# Designing an antibody against a tail fiber protein

A methionine begins the target, a tail fiber protein, and shares the binding site with residues from the opposite end of the chain. The binder is an antibody Fv.

Target: MASILAPGNTAATSTDVVLAAGETATLGVYSAADGQLAGTMRFLVLMATPGADNVVADLTNHNRAVTVAGPGTFRVKRLASDGTAFGVFSEV

Starting design: VH: EVQLVQSGAEVKKPGSSVKVSCKASGYTFTNYKMHWVRQAPGQGLEWIGEIIPISGRTKYNQKFKDRATLTVDKSTSTAYMELSSLRSEDTAVYYCARFGSRSGIYGFDVWGQGTLVTVSS VL: DIQMTQSPSSVSASVGDRVTITCKASQSIFFFYAWYQQKPGKSPKLLIYKANNLHSGVPSRFSDSGSGTDFTLTISSLQPEDFATYFCQQLFDKPYTFGGGTKVEIK

The two are predicted to dock like this:
């Protein structure tokens, strides 16, 4: 496993997850303590494309992990909130 | 039954290389990372590296990056670990181990039986 | 590299005893760790992963507690088959590192 975004509740973007063709990665949220995402806290799973990043999923209290498939470059954007600090892990 | 079966014990001279095989059965080989770990006699466990079988992509413990080579043969569901420029301190039991994440198991859930590599003059 | 400091290095205990083994990580690893049992001449066997997830076939007398830097494996009532060496492992950042081991011996 690897942390791609340290726990926090401020706006931030993860480091990149680069996948080769045939590879998959699980992207999920984690915290130092058990907790729920605040209703306003969201994590946007982005796939880099020429000229833009496209939202391909989100991470919420109801859906805390997603699997993405390569080839491609993925990153996760945390939106700011006042709730529990959450980070993002990856497992390729 | 999920199994990892490793090649037999080897005796090597300093400066030579060894290649240990790990044949997987009972599961989809390309769905799980394979890891390699060694254990010197009477000692703890040391992580060597990992390989993603579908792509062949590797990550190494920096300690081994210049001497260790991990490969796979997808057609035979077999992983390989080669260690070059052997020294006496490389004498250890070498294990392959599957990371169970695809099954929701975040640990090394299946281990090979181990391969003793002895390096001596 | 994240260091895993395991204590004690050995424990002498009797059948029925409560045994506690501790690991300390040099930095927070949150819940990303595992515990293994190894008997002489055998490969390690996964006991617990990701905080209190007992692996299939592991008896309920095994439990763990902690998060962050300090973790404890507990065997609530030691059985004859539990005399073995136990290892913790962090799975938070590579290289994945193991504790030095705790040998549980018959008293």
């Amino acid at each position: 496993m690897a942390s791609i975004l340290a726990p926090g509740n401020t706006a931030a973007t993860s480091t990149d997850v680069v996948l080769a063709a045939g590879e998959t990665a699980t992207l999920g949220v984690y915290s130092a303590a058990d907790g729920q995402l605040a209703g306003t806290m969201r994590f946007l799973v982005l796939m880099a494309t020429p000229g833009a990043d496209n939202v391909v999923a989100d991470l919420t209290n109801h859906n805390r992990a997603v699997t993405v498939a390569g080839p491609g470059t993925f990153r996760v954007k945390r939106l700011a909130s006042d709730g529990t600090a959450f980070g993002v892990f990856s497992e390729v | 039954e999920v199994q990892l079966v490793q090649s037999g014990a080897e005796v090597k001279k300093p400066g030579s290389s060894v290649k240990v095989s790990c044949k997987a059965s009972g599961y989809t080989f390309t769905n799980y990372k394979m890891h390699w770990v060694r254990q010197a006699p009477g000692q703890g466990l040391e992580w060597i590296g990992e390989i993603i079988p579908i792509s062949g992509r590797t990550k190494y413990n920096q300690k081994f990056k210049d001497r260790a080579t991990l490969t796979v043969d997808k057609s035979t569901s077999t992983a390989y670990m080669e260690l070059s420029s052997l020294r006496s301190e490389d004498t250890a039991v070498y294990y392959c181990a599957r990371f169970g994440s695809r099954s929701g198991i975040y640990g090394f859930d299946v281990w090979g039986q181990g391969t003793l590599v002895t390096v001596s003059s | 590299d994240i260091q895993m400091t395991q204590s004690p290095s050995s424990v002498s205990a009797s059948v029925g005893d409560r045994v506690t083994i501790t690991c300390k990580a040099s930095q927070s690893i949150f819940f990303f760790y595992a515990w293994y049992q190894q008997k002489p001449g055998k490969s390690p066997k996964l006991l617990i992963y990701k905080a209190n997830n007992l692996h299939s076939g592991v008896p309920s007398r095994f439990s763990d507690s902690g998060s962050g830097t300090d973790f404890t494996l507990t065997i609530s009532s030691l059985q004859p088959e539990d005399f073995a060496t136990y290892f913790c492992q962090q799975l938070f950042d590579k290289p994945y590192t193991f504790g030095g081991g705790t040998k549980v011996e018959i008293k």

All structures and binding changes here are computed predictions, not laboratory observations. H: and L: mark the binder's heavy and light chains, each numbered sequentially; unprefixed residues belong to the target.

Initially, the heavy chain faces the acidic E23 and E91 and the terminal V92, while the light chain sets aromatic rings against M1, Y30 and F89. Each mutant is made from, and compared with, the current lead, the best design so far.

## 1. H:R57→A

Q: Would one anticipate weaker binding after H:R57→A in CDR-H2?

A: Yes, weaker binding is predicted. The arginine forms a salt bridge with E23 and a hydrogen bond to the V18 backbone. Alanine, short and uncharged, offers neither and only grazes E23. The H:I52 contact with E23 and the L:F92 contact with Y30 also disappear.

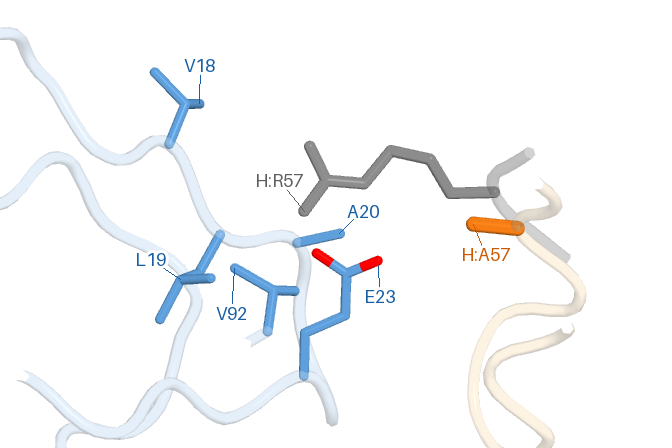
H:R57→A, with the old side chain gray, the new one orange, and target residues including V18 and E23 blue. Throughout, dashed lines are the polar contacts of just the one model drawn; a bond that most other predictions lack is treated as absent in the text.

## 2. H:S101→K

Q: Is H:S101→K in CDR-H3 positive, negative or null for affinity?

A: Positive, by prediction, and this mutant becomes the current lead. Serine hardly reaches E91, whereas lysine lies against it and hydrogen-bonds to its backbone. H:Y106 also settles against E91. The added length probably helps, as may a positive charge near an acid, although no salt bridge from this lysine appears here.

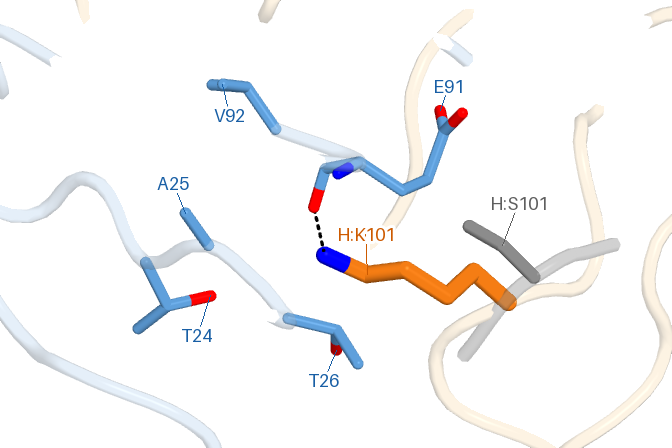
H:S101→K beside T26, E91 and V92.

## 3. H:K33→M

Q: Following H:K33→M in CDR-H1, how does the binder compare with the current lead?

A: It is predicted to bind far worse. The lysine pairs with the charge of E91, rests on V92 and hydrogen-bonds to the V92 backbone. The mutant cannot be placed reliably on the target, so its contacts are unknown. Methionine has similar bulk but no charged amino group, which suggests that this group is what matters.

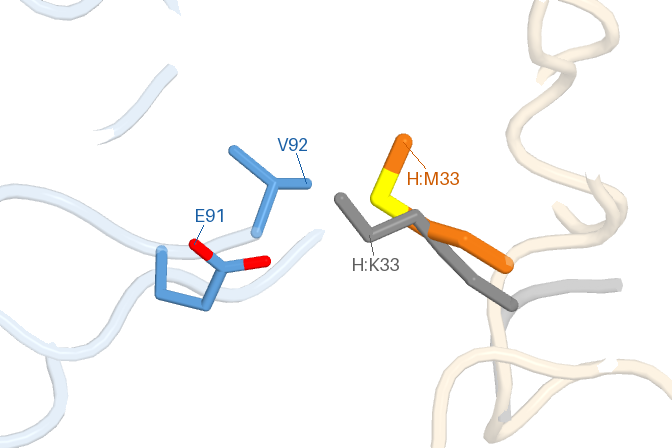
H:K33→M beside E91 and V92.

## 4. H:Y106→H

Q: Does H:Y106→H in CDR-H3 make a poorer binder?

A: Yes, a poorer binder is expected. In the current lead the tyrosine leans on E91; histidine gives that up and merely brushes M1. Its smaller ring probably fills this space less well.

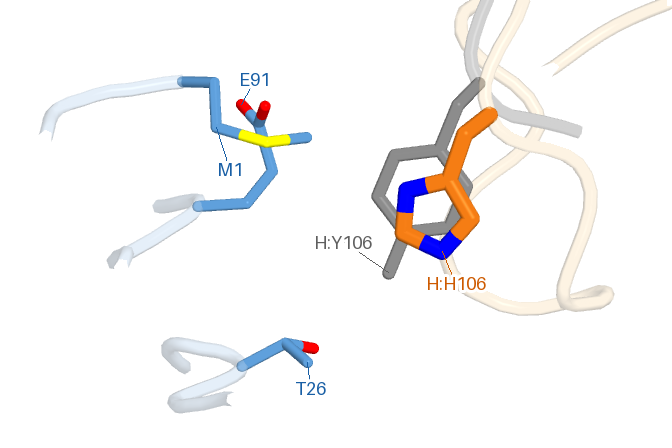
H:Y106→H beside M1, T26 and E91.

## 5. H:S55→M

Q: How does H:S55→M in CDR-H2 affect recognition of the target?

A: Predicted recognition suffers greatly. Serine sits against E23 and hydrogen-bonds to it. No dependable structure emerges for the mutant complex, but methionine lacks the hydroxyl and may be too bulky for so close an approach.

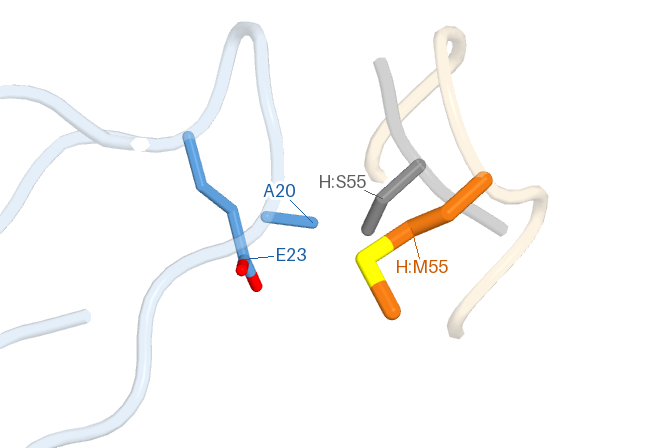
H:S55→M beside A20 and E23.

## 6. H:S55→G

Q: Would one expect H:S55→G to weaken binding?

A: Yes, much weaker binding is expected. Glycine keeps no lasting hold on the target, and H:I52 also slips off E23. Since glycine cannot crowd the site, the missing hydroxyl is the simplest explanation covering both substitutions here, though extra loop flexibility may contribute.

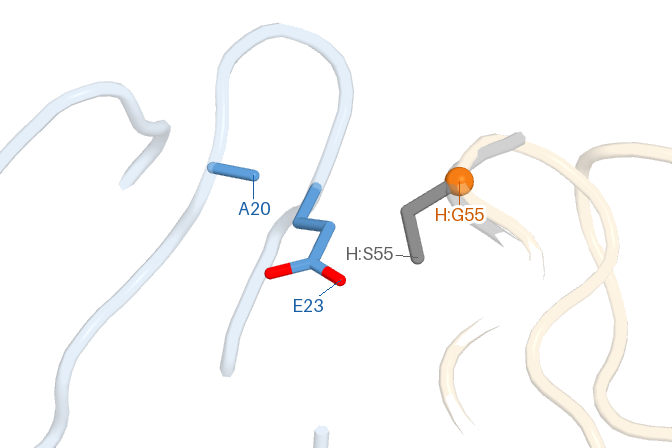
H:S55→G beside A20 and E23.

## 7. H:I52→A

Q: How would you rate H:I52→A in CDR-H2 for affinity: positive, negative or null?

A: Strongly negative, as modelled. Isoleucine's branched hydrocarbon fits against E23 and V92. Alanine would probably leave a gap, though the mutant's placement is too uncertain to show one.

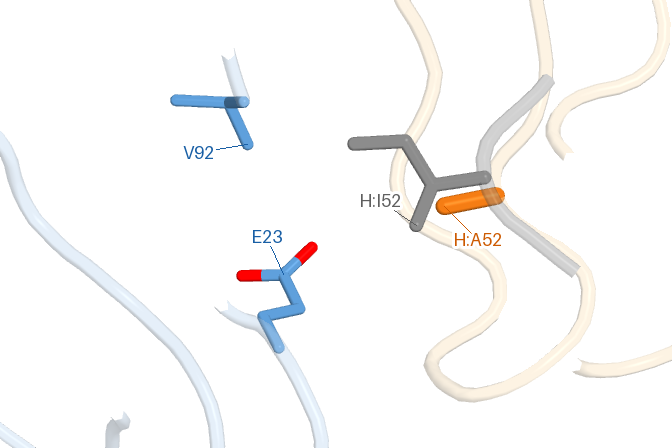
H:I52→A beside E23 and V92.

## 8. L:Y96→H

Q: After L:Y96→H in CDR-L3, how does binding compare with the current lead's?

A: Computed binding is worse. Tyrosine hydrogen-bonds to the backbone of M1, while histidine makes only glancing contact. Histidine can form hydrogen bonds too, but is probably too short to make this one.

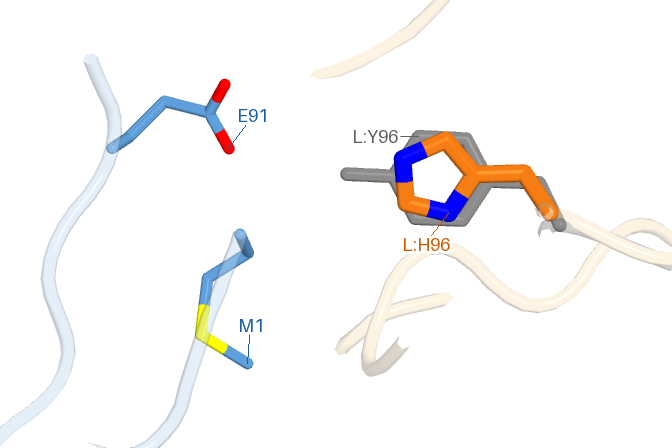
L:Y96→H beside M1 and E91.

## 9. L:F30→N

Q: Is the CDR-L1 mutant L:F30→N a poorer binder than the current lead?

A: Yes, it is predicted to be poorer. Phenylalanine covers P7, Y30, S31 and A32. Asparagine stays against Y30 and hydrogen-bonds to the S31 backbone. Elsewhere, L:L91 gains a backbone-to-backbone hydrogen bond with M1, and H:Y106 leaves E91. The new polar contacts apparently do not make up for the ring's broad coverage.

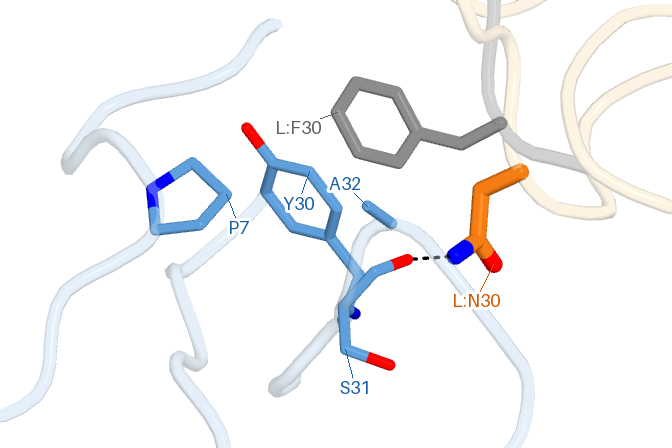
L:F30→N beside P7, Y30, S31 and A32.

## 10. L:D93→L

Q: What does L:D93→L in CDR-L3 do to recognition?

A: Modelled recognition falls sharply. Aspartate scarcely meets M1, whereas leucine rests on A2. H:K101 gains a hydrogen bond to T26, but H:I52 parts from E23, L:F30 from P7 and L:F32 from Y30. The binder may sit differently, though these contacts do not readily explain so large a drop.

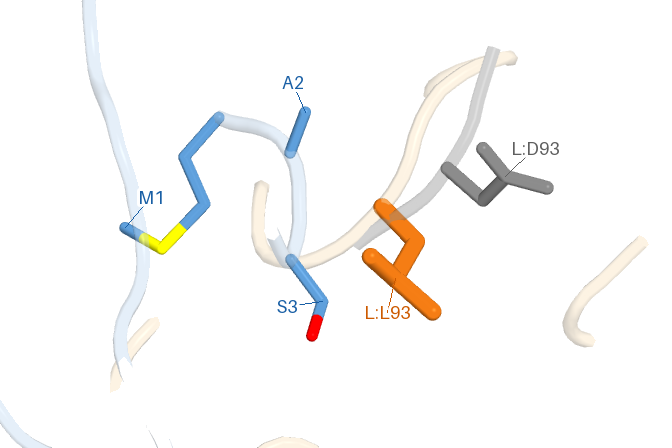
L:D93→L beside M1, A2 and S3.

## 11. L:F30→D

Q: Should one anticipate that L:F30→D binds less well than the current lead?

A: Yes, far weaker binding is predicted. The ring's spread over P7, Y30, S31 and A32 shrinks to a faint contact with Y30, and H:Y106 again leaves E91. Aspartate fares worse than the similarly sized asparagine, plausibly because burying a charge without a partner is costly.

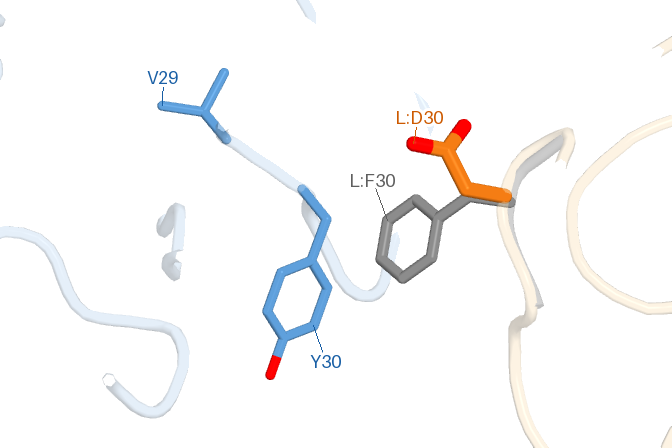
L:F30→D beside V29 and Y30, with the old binder overlaid on the new pose.

## 12. L:F32→H

Q: Does L:F32→H in CDR-L1 rate as positive, negative or null for affinity?

A: Heavily negative, by prediction. Phenylalanine nestles among M1, Y30 and F89, a largely hydrophobic cluster. The mutant yields no trustworthy arrangement to inspect, but a smaller, more polar ring probably suits those neighbours poorly.

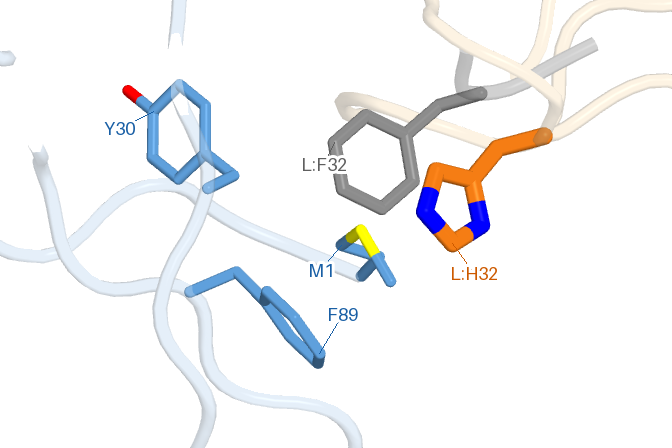
L:F32→H beside M1, Y30 and F89.

## 13. H:I52→H

Q: Following H:I52→H, how does the binder compare with the current lead?

A: It is expected to bind worse. Histidine retains isoleucine's contact with V92 but not with E23. The penalty is milder than with alanine, suggesting that bulk against V92 helps and that a nonpolar, branched shape fits better.

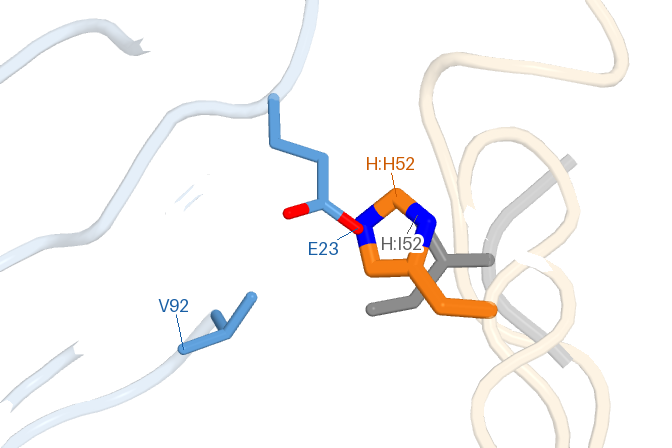
H:I52→H beside E23 and V92.

## 14. H:K101→N

Q: Is the H:K101→N mutant a poorer binder?

A: Yes, a much poorer one, as computed. Asparagine still touches E91 but loses lysine's hydrogen bond to its backbone, and H:Y106 comes away from E91. Contact alone seems insufficient without lysine's reach or charge.

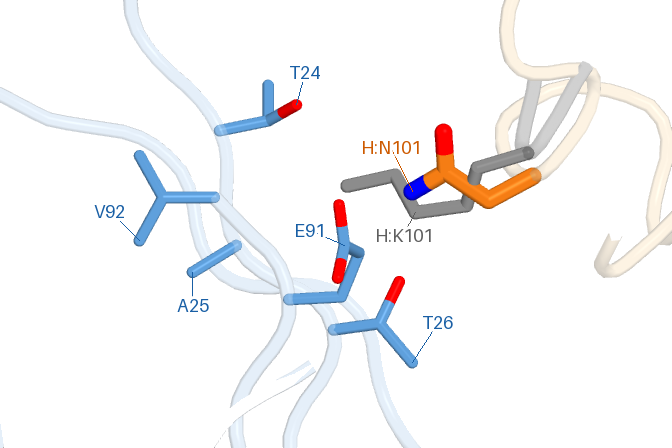
H:K101→N beside T26, E91 and V92.

## 15. L:L91→F

Q: What effect does L:L91→F in CDR-L3 have on recognition?

A: Predicted recognition looks essentially the same, so the current lead keeps leucine. Phenylalanine lies against M1, which leucine only skims, yet the closer contact brings no evident benefit.

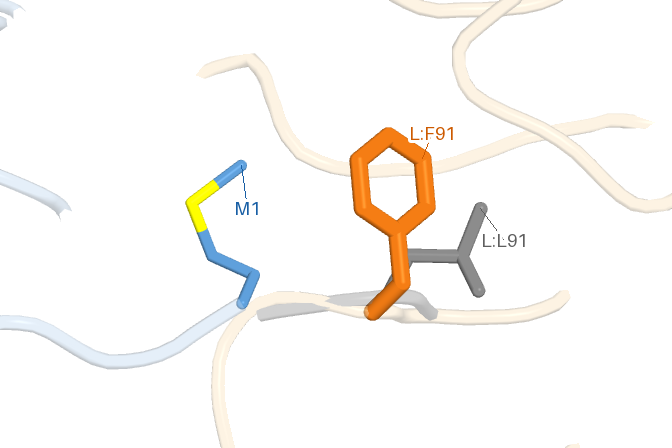
L:L91→F beside M1.

## 16. L:F92→W

Q: Would one anticipate weaker binding after L:F92→W in CDR-L3?

A: No, better binding is predicted, and this mutant becomes the current lead. Tryptophan keeps phenylalanine's contacts with M1, S3 and Y30 and extends to F89, so its larger ring probably covers the hydrophobic cluster more fully.

Changes elsewhere may contribute. H:K101 gains a salt bridge with E91 and a hydrogen bond to T26, and the backbones of L:L91 and M1 form a hydrogen bond. The improvement comes despite H:I52 leaving E23, H:Y106 leaving E91 and L:F30 leaving P7.

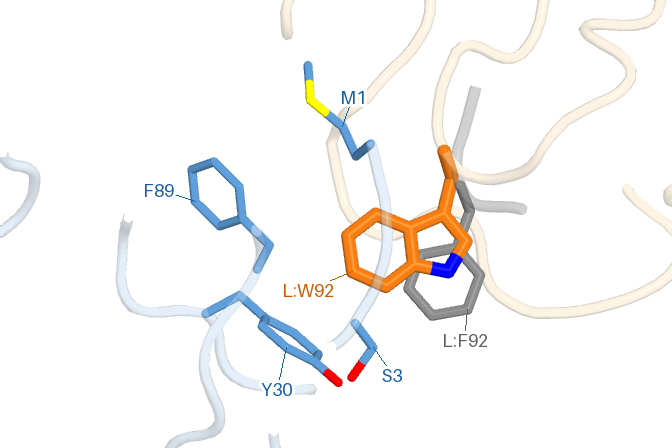
L:F92→W beside M1, S3, Y30 and F89.

## 17. H:K101→Y

Q: Is H:K101→Y positive, negative or null for affinity?

A: Negative, as modelled. Tyrosine preserves the packing against T26 and E91 and the hydrogen bond to T26, and it also reaches M1. However, it loses the salt bridge with E91 and the hydrogen bond to that residue's backbone. As with serine and asparagine, the likely shortfall is the absence of a charged amino group on a long side chain.

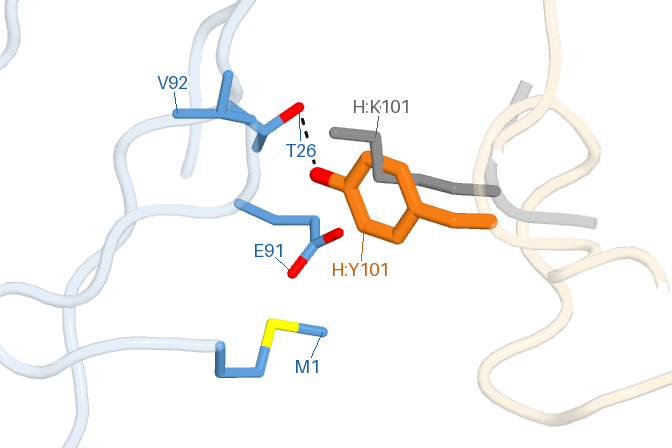
H:K101→Y beside M1, T26, E91 and V92.

## The resulting design

The best design overall is mutant 16, which carries H:S101→K and L:F92→W. It is predicted to bind better than the starting design, and its interface is modelled with moderate confidence.

Final design: VH: EVQLVQSGAEVKKPGSSVKVSCKASGYTFTNYKMHWVRQAPGQGLEWIGEIIPISGRTKYNQKFKDRATLTVDKSTSTAYMELSSLRSEDTAVYYCARFGKRSGIYGFDVWGQGTLVTVSS VL: DIQMTQSPSSVSASVGDRVTITCKASQSIFFFYAWYQQKPGKSPKLLIYKANNLHSGVPSRFSDSGSGTDFTLTISSLQPEDFATYFCQQLWDKPYTFGGGTKVEIK

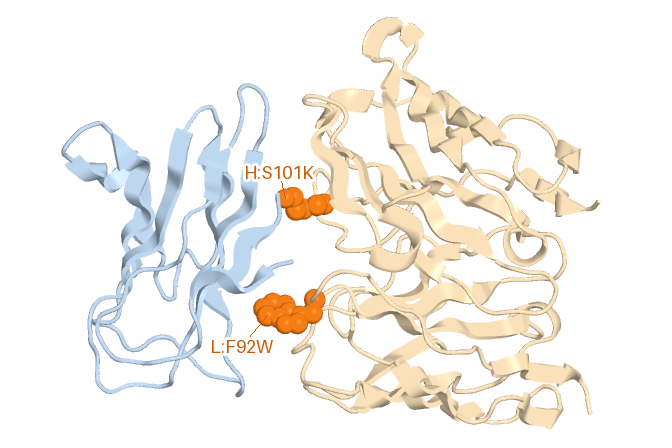
The whole final complex, with the target pale blue, the binder pale orange, and the side chains from H:S101→K and L:F92→W as orange spheres.

## What this target wants

Around the target's acidic residues, the predictions favor positive charges and hydrogen-bond donors: H:K33 and H:K101 for E91, and H:R57 with the small hydroxyl side chain of H:S55 for E23. Nearby, they favor the branched, nonpolar H:I52 against V92.

Around M1, Y30 and F89, they favor broad aromatic surfaces, supplied by L:F30, L:F32 and L:W92. Tyrosine is preferred to histidine at H:Y106 and at L:Y96, which reaches the M1 backbone.

The predictions argue against removing those positive charges, replacing H:S55 with glycine or a bulky residue, shrinking H:I52, or trading the aromatic rings for smaller polar or acidic side chains. They also argue against adding hydrophobic contact for its own sake: phenylalanine in place of L:L91 gains nothing, and leucine in place of L:D93 carries a large predicted cost.